# Fitting a minibinder to the mixed surface of a GNAT acetyltransferase

A surface that mixes acidic side chains with aromatic and aliphatic ones poses an awkward problem: a binder must cover the greasy parts without stripping water from charges it cannot pair. The site here was such a surface, on a GNAT family acetyltransferase from Eubacteriales, and the binder was a 92-residue miniprotein.

Target sequence: MFLVYEMEYLHPVNDKTSIQMIPFSSKYQEEYKRIYNKCYHEMRQALKIEPVDYIQDDSFFESCMDKVFLFVSGEEIIGSVAFKDNEIDDLIVNAKYQSQGYGKQILLWALENIKKEKIILHVAEWNKKAIELYRKNGFEIINTIKIDNE

Starting binder: SMVRKEVLELLDEAEEALKEVLSKTEDPSFRKLLERFIRLIRIIRRNIGNFDEDKLRIFRRLLIEAIELAKTNPSRLGVVFNEVHKAAFPNH

This is the structural model for those sequences.
Amino acid sequence: MFLVYEMEYLHPVNDKTSIQMIPFSSKYQEEYKRIYNKCYHEMRQALKIEPVDYIQDDSFFESCMDKVFLFVSGEEIIGSVAFKDNEIDDLIVNAKYQSQGYGKQILLWALENIKKEKIILHVAEWNKKAIELYRKNGFEIINTIKIDNE
Amino acid sequence: SMVRKEVLELLDEAEEALKEVLSKTEDPSFRKLLERFIRLIRIIRRNIGNFDEDKLRIFRRLLIEAIELAKTNPSRLGVVFNEVHKAAFPNH
């Protein structure tokens, strides 16, 4: 059993970002699979969520085409964010580039590009670093969901 | 609530539709996907009281799509599985 927080962007920030993000394309799908599964492996294992590596086959990437945006350097993905309608989904930073401020820059980019009055996300309680990032950037916990996956 | 009851009925219908596809499927990878989808449906049913109405409306839409695809185009079920899984286990 674990907790998931729903967070809402209630305290708009004035911070700006200069990064440019591009839409997902099949050129990046193997690199995206690698960084995605790497970033979530420990958490999914700890929370007993199966499959431990979420991206198992190419059917996942069909859902990416409309909502995933990438921050890249050449062929390498620095990080990514997904959003659709008013919800921010996976925000990931390649393990190689973590702890360098890219998570905030990618979040700020998403906030500038979502054209909705209400912006929400969901994050597992386990992921304290992500919760802190969101809380420092205008998000507040508005609901708690209990999941019993055993 | 009415939406909660609707989702419970759709969970049962989706599980039966996926079992039917599973009974006709020999490809090991596709069999794994179907087994995972059925397991996910059971997890959602166990947690049905913990989801708010906005989440339940998302499940309703996705389960209707899953039931239809199971009958008409089962090869597309992977896409819907990913969406249902995300709705249940968001941003981790």

All structures and effects described here came from computation, and none was measured experimentally. Each step changed the baseline, the best design up to that point. Changes came in pairs, so neither partner could be credited or blamed alone.

## Helix 2 and the interface loops

Step 1 changed the binder by N47→Y + D52→N, and predicted affinity fell sharply. N47, in helix 2, had rested against the target's I147 and D148 and hydrogen-bonded to the D148 backbone. Loop residue D52 had bonded to the target's N143 while sitting near the like charge of E6. Removing that repulsion might have helped, but the variant had no reliable pose in which to check.

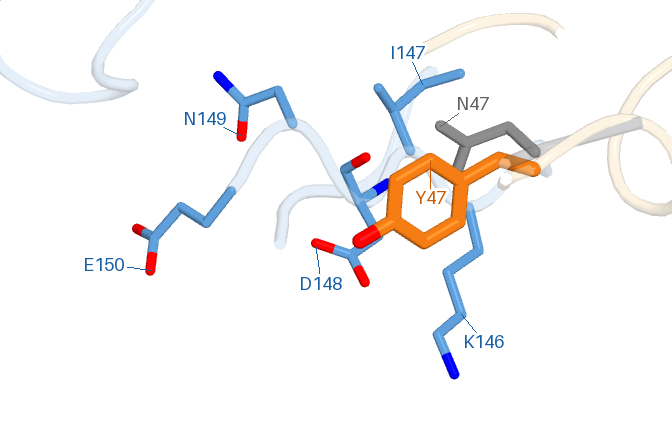
N47→Y laid onto the earlier design's pose near target residues K146 to E150, with the old side chain gray, the new one orange and the target's residues blue. Each close-up shows one of several predicted models, with close polar atoms joined by dashes; the text goes by what most predictions agree on, which may be fewer bonds.

In step 2, I43→E + F51→E, predicted affinity dropped steeply. The binder's F51 had covered the target's I145 and I147, while I43 had only grazed D148 and N149. No convincing complex emerged, plausibly because one glutamate faced hydrocarbon and the other approached an acid.

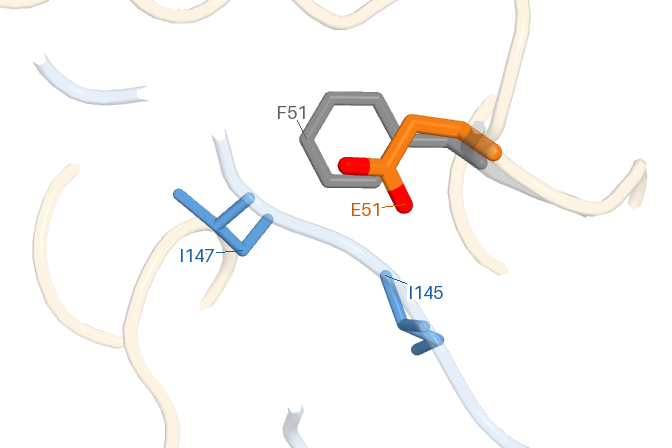
F51→E laid onto the earlier design's pose, beside target I145 and I147.

Step 3, N47→H + N91→H, also brought a large fall in predicted affinity. Rings replaced both the amide that bonded to the target's D148 backbone and a tail residue that scarcely reached its D90. Crowding was possible, but the placement was too uncertain to say.

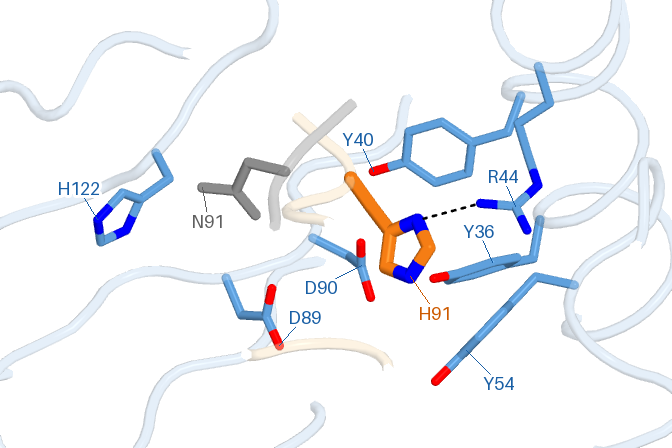
N91→H with target Y36, Y40, R44 and D90 among the residues drawn.

With D52→E + F89→N in step 4, predicted affinity fell. The binder's F89, just past helix 4, had nestled among the target's F2, I49, I147 and N149; asparagine merely brushed I49. E52 lost the bond to target N143. Contacts shifted elsewhere too, with binder P90 trading target H122 for F2 and A124. A small polar group was probably a poor filler for this largely greasy pocket.

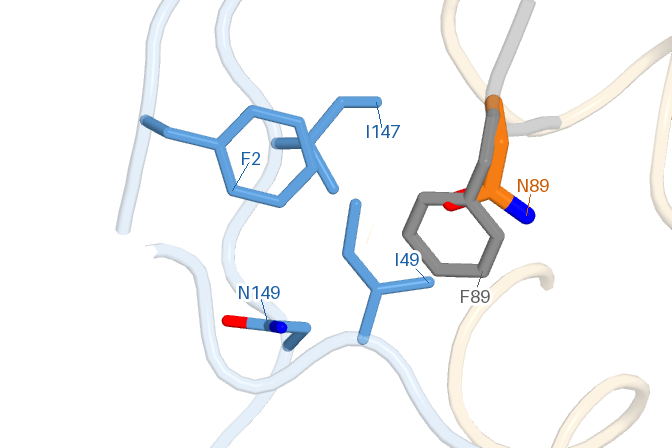
F89→N amid target F2, I49, I147 and N149.

## Helix 4 and the tail

Step 5 introduced D52→S + H85→M, and predicted affinity fell a long way. H85, in helix 4, had hydrogen-bonded to the target's R44 and leaned on Y54. Methionine could not readily replace that bond, and serine may have been too short to reach target N143, though no dependable pose was available to test either idea.

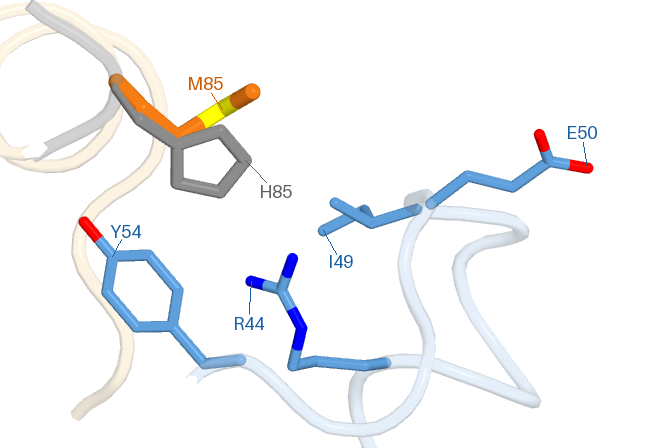
H85→M beside target R44, I49, E50 and Y54.

After R76→Q + V79→L in step 6, predicted affinity was lower. In helix 4, R76 had formed a salt bridge with the target's E62, whereas glutamine found no lasting partner. L79 kept valine's contact with E62 and added target S59, but binder F51, D52 and N82 lost contacts. The extra packing apparently did not repay these losses.

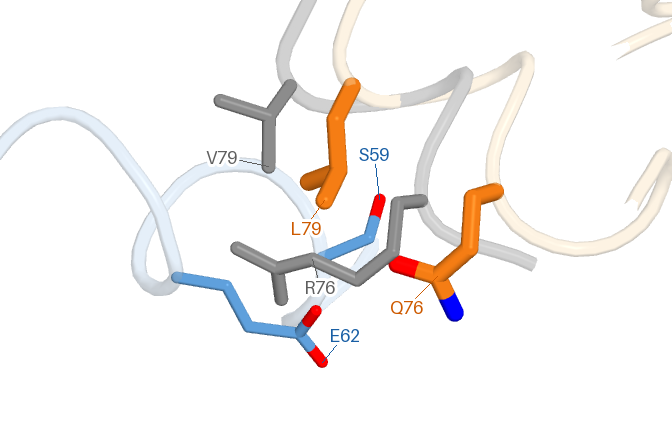
R76→Q + V79→L opposite target S59 and E62.

Step 7 paired K86→Q + H92→Y, and predicted affinity plunged. K86, in helix 4, had formed salt bridges with the target's D89 and D90, bonded to Y36 and lain against Y54. The terminal H92 had made only glancing contacts. The model could not place this variant with confidence; losing the charge that served neighbouring acids was a likely cost, and tyrosine's bulk may have added another.

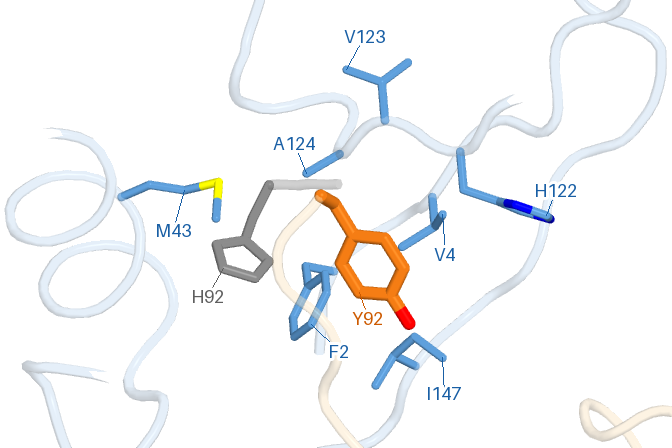
H92→Y with target M43, H122, V123 and A124 among the residues drawn.

For step 8, I43→E + E83→Q, the fall in predicted affinity was again large. E83, in helix 4, had paired with the target's K67, a salt bridge that glutamine cannot make, and E43 once more put an acid near target D148. With no trustworthy pose, both remained suspects. The starting design was still the baseline.

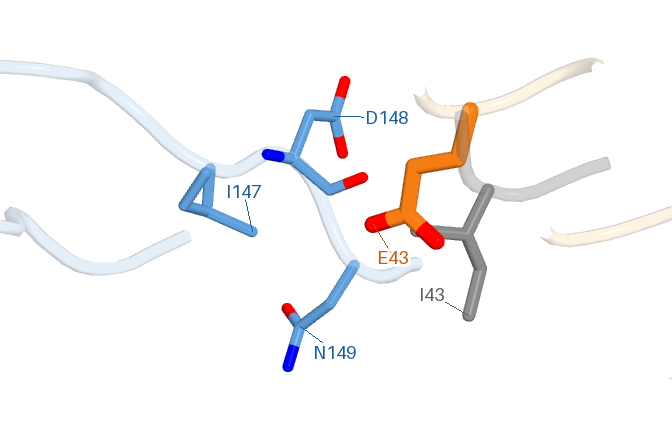
I43→E next to target I147, D148 and N149.

Step 9 made the changes F81→Y + H92→G, and predicted affinity rose sharply. F81, in helix 4, had had no steady target contact; tyrosine lightly touched the target's E50 and P51. Where histidine had skimmed several residues, G92 hydrogen-bonded through its backbone to the target's Y134. Shedding the side chain may have let the tail settle. Both changes entered the baseline.

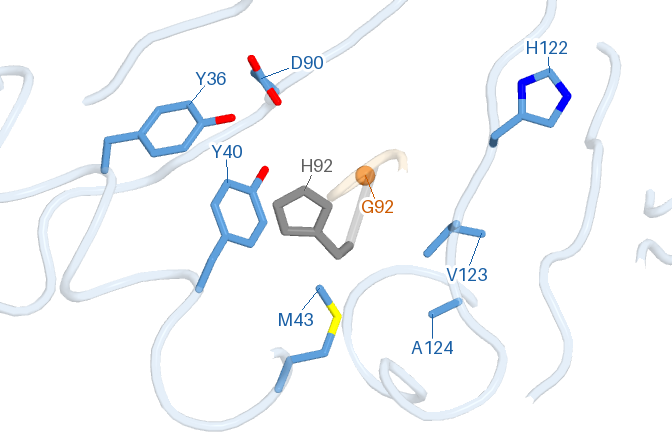
H92→G among target Y36, Y40, M43, D90 and H122 to A124.

## Along helix 2 to the C-terminus

With R39→K + N50→S in step 10, predicted affinity rose. In helix 2, R39 had hardly met the target's E50, whereas lysine formed a salt bridge with it. S50 preserved asparagine's hydrogen bond to the target's K146 backbone but gave up packing against that residue, and binder N82 lost contact with target F60. The new ion pair offered a plausible explanation, and both changes were kept.

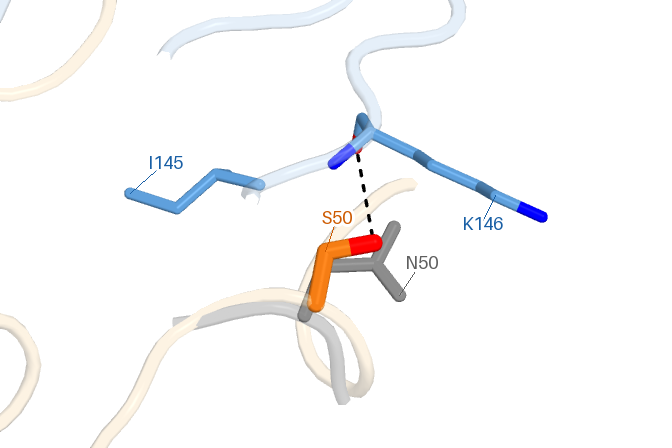
N50→S alongside target I145 and K146.

Step 11, R36→N + G92→H, sent predicted affinity down steeply. R36, in helix 2, had lain on the target's P51 and bonded to Q56; asparagine retained only a faint touch on P51. The restored H92 packed widely, along target I88 to D90 and L121 to V123, and made hydrogen bonds there and to N127 and Y134. These abundant contacts did not explain the fall, which could have reflected the lost arginine or the cost of burying histidine.

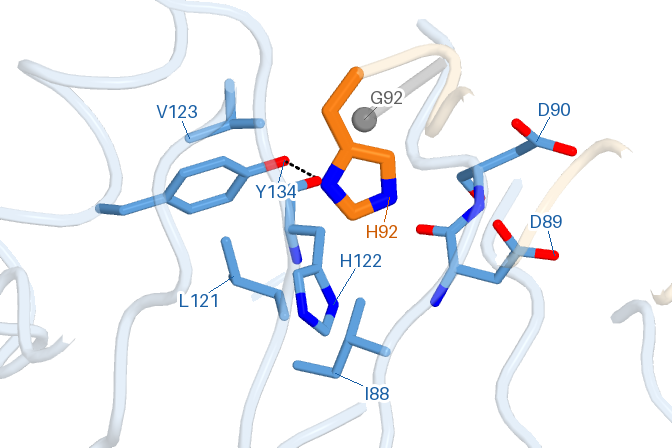
G92→H among target I88 to D90, L121 to V123 and Y134.

## The face of helix 4 and the loop beyond it

In step 12, G78→R + H85→N, predicted affinity went up. G78 had barely reached the target's S59; arginine lay against S59 and D57 and formed a salt bridge with D57. N85 kept histidine's bond to target R44 and its packing on Y54, and added a bond to the E50 backbone. Binder Y81 also settled onto target P51, although K86 packed less against D89. Together with step 5, this suggested that position 85 suited a hydrogen-bonding side chain. The pair joined the baseline.

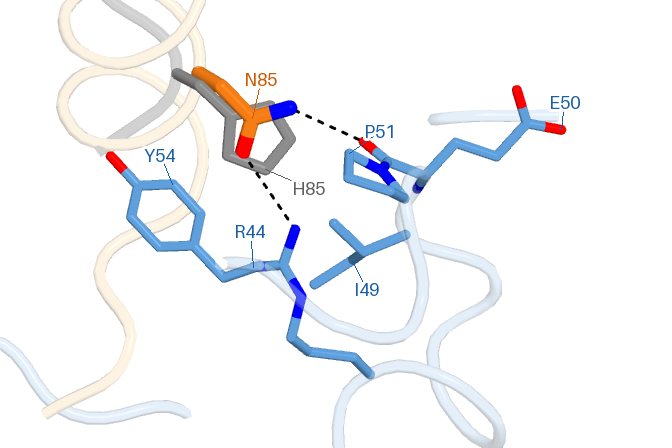
H85→N beside target R44, I49, E50, P51 and Y54.

Step 13 brought R46→M + N91→G and a large drop in predicted affinity. R46, in helix 2, had bonded to the target's D148 backbone, whereas methionine only rested against that residue. In this baseline the binder's N91 bonded to target Y36 and R44 and packed against Y40; glycine left only fleeting contacts. Binder F51 also slipped off target I145. The missing hydrogen bonds probably mattered at one or both sites.

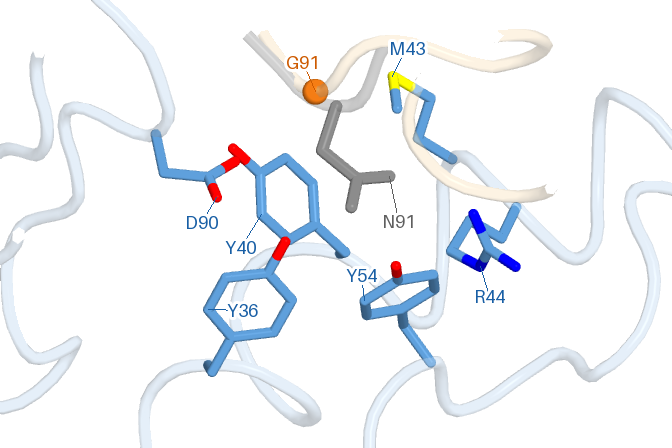
N91→G with target Y36, Y40 and R44 among the residues drawn.

Following K86→P + P90→A in step 14, predicted affinity fell heavily. K86 had still been pairing with the target's D89 and D90, and the binder's P90 had sat against V4 and H122. No credible pose remained. As in step 7, the positive charge was gone; proline may also have distorted helix 4, while alanine may have loosened the tail.

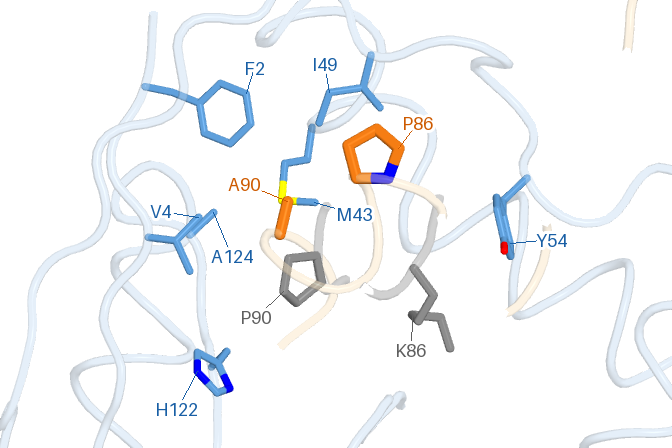
K86→P + P90→A with target V4, Y54 and H122 among the residues drawn.

Step 15 combined N47→Q + F89→M, and predicted affinity fell sharply. Q47 kept the bond to the target's D148 backbone and the contact with I147, but no longer packed against D148. M89 still reached target F2, I49 and I147, though not N149. Elsewhere, binder N85 lost its bond to R44, and R78 left S59. Even these conservative replacements seemed to disturb the fit, suggesting that shape mattered as well as chemical class.

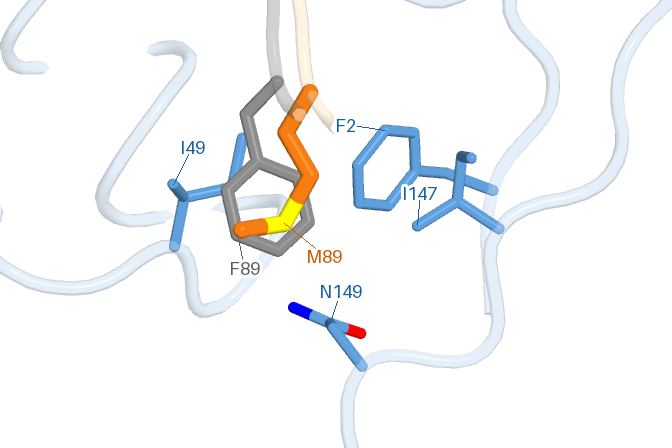
F89→M amid target F2, I49, I147 and N149.

## The whole interface

The best design was the baseline set in step 12, carrying R39→K + N50→S + G78→R + F81→Y + H85→N + H92→G. Its predicted affinity was far above that of the start, and its interface was modelled with confidence.

Best binder: SMVRKEVLELLDEAEEALKEVLSKTEDPSFRKLLERFIKLIRIIRRNIGSFDEDKLRIFRRLLIEAIELAKTNPSRLRVVYNEVNKAAFPNG

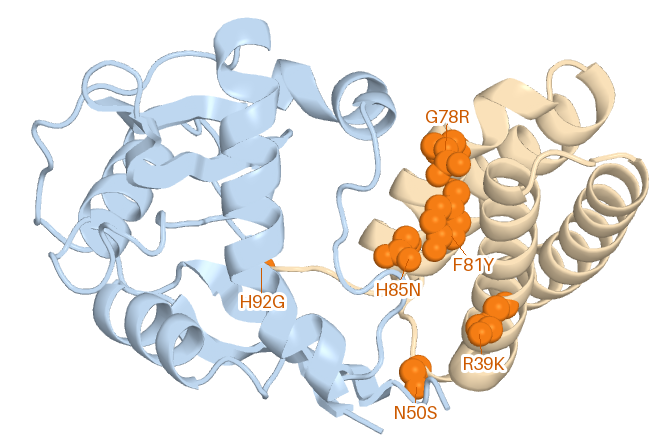
The whole final complex, with the target pale blue, the binder pale orange and the side chains that differ from the start shown as orange spheres.

The predictions favored positive binder side chains opposite the target's acids: K39 at E50, R76 at E62, R78 at D57, and K86 at D89 and D90. They also favored shaped hydrophobic cover, with binder F51 on target I145 and I147, F89 in the pocket lined by F2, I49 and I147, P90 on V4 and H122, and R36 and Y81 on P51.

Between these anchors, the preferred side chains made hydrogen bonds: binder R46 and N47 to the target's D148 backbone, S50 to the K146 backbone, N85 to R44 and the E50 backbone, and N91 to Y36 and R44. Glycine was the favored ending.

Since every change had a partner, the warnings remained tentative. The predictions argued against acids at binder positions 43 and 51, larger residues at 47, rings at 92, and replacing F89 or the charges at 76, 83 and 86. Even D52, despite its nearness to target E6, was never replaced in a design whose predicted affinity rose.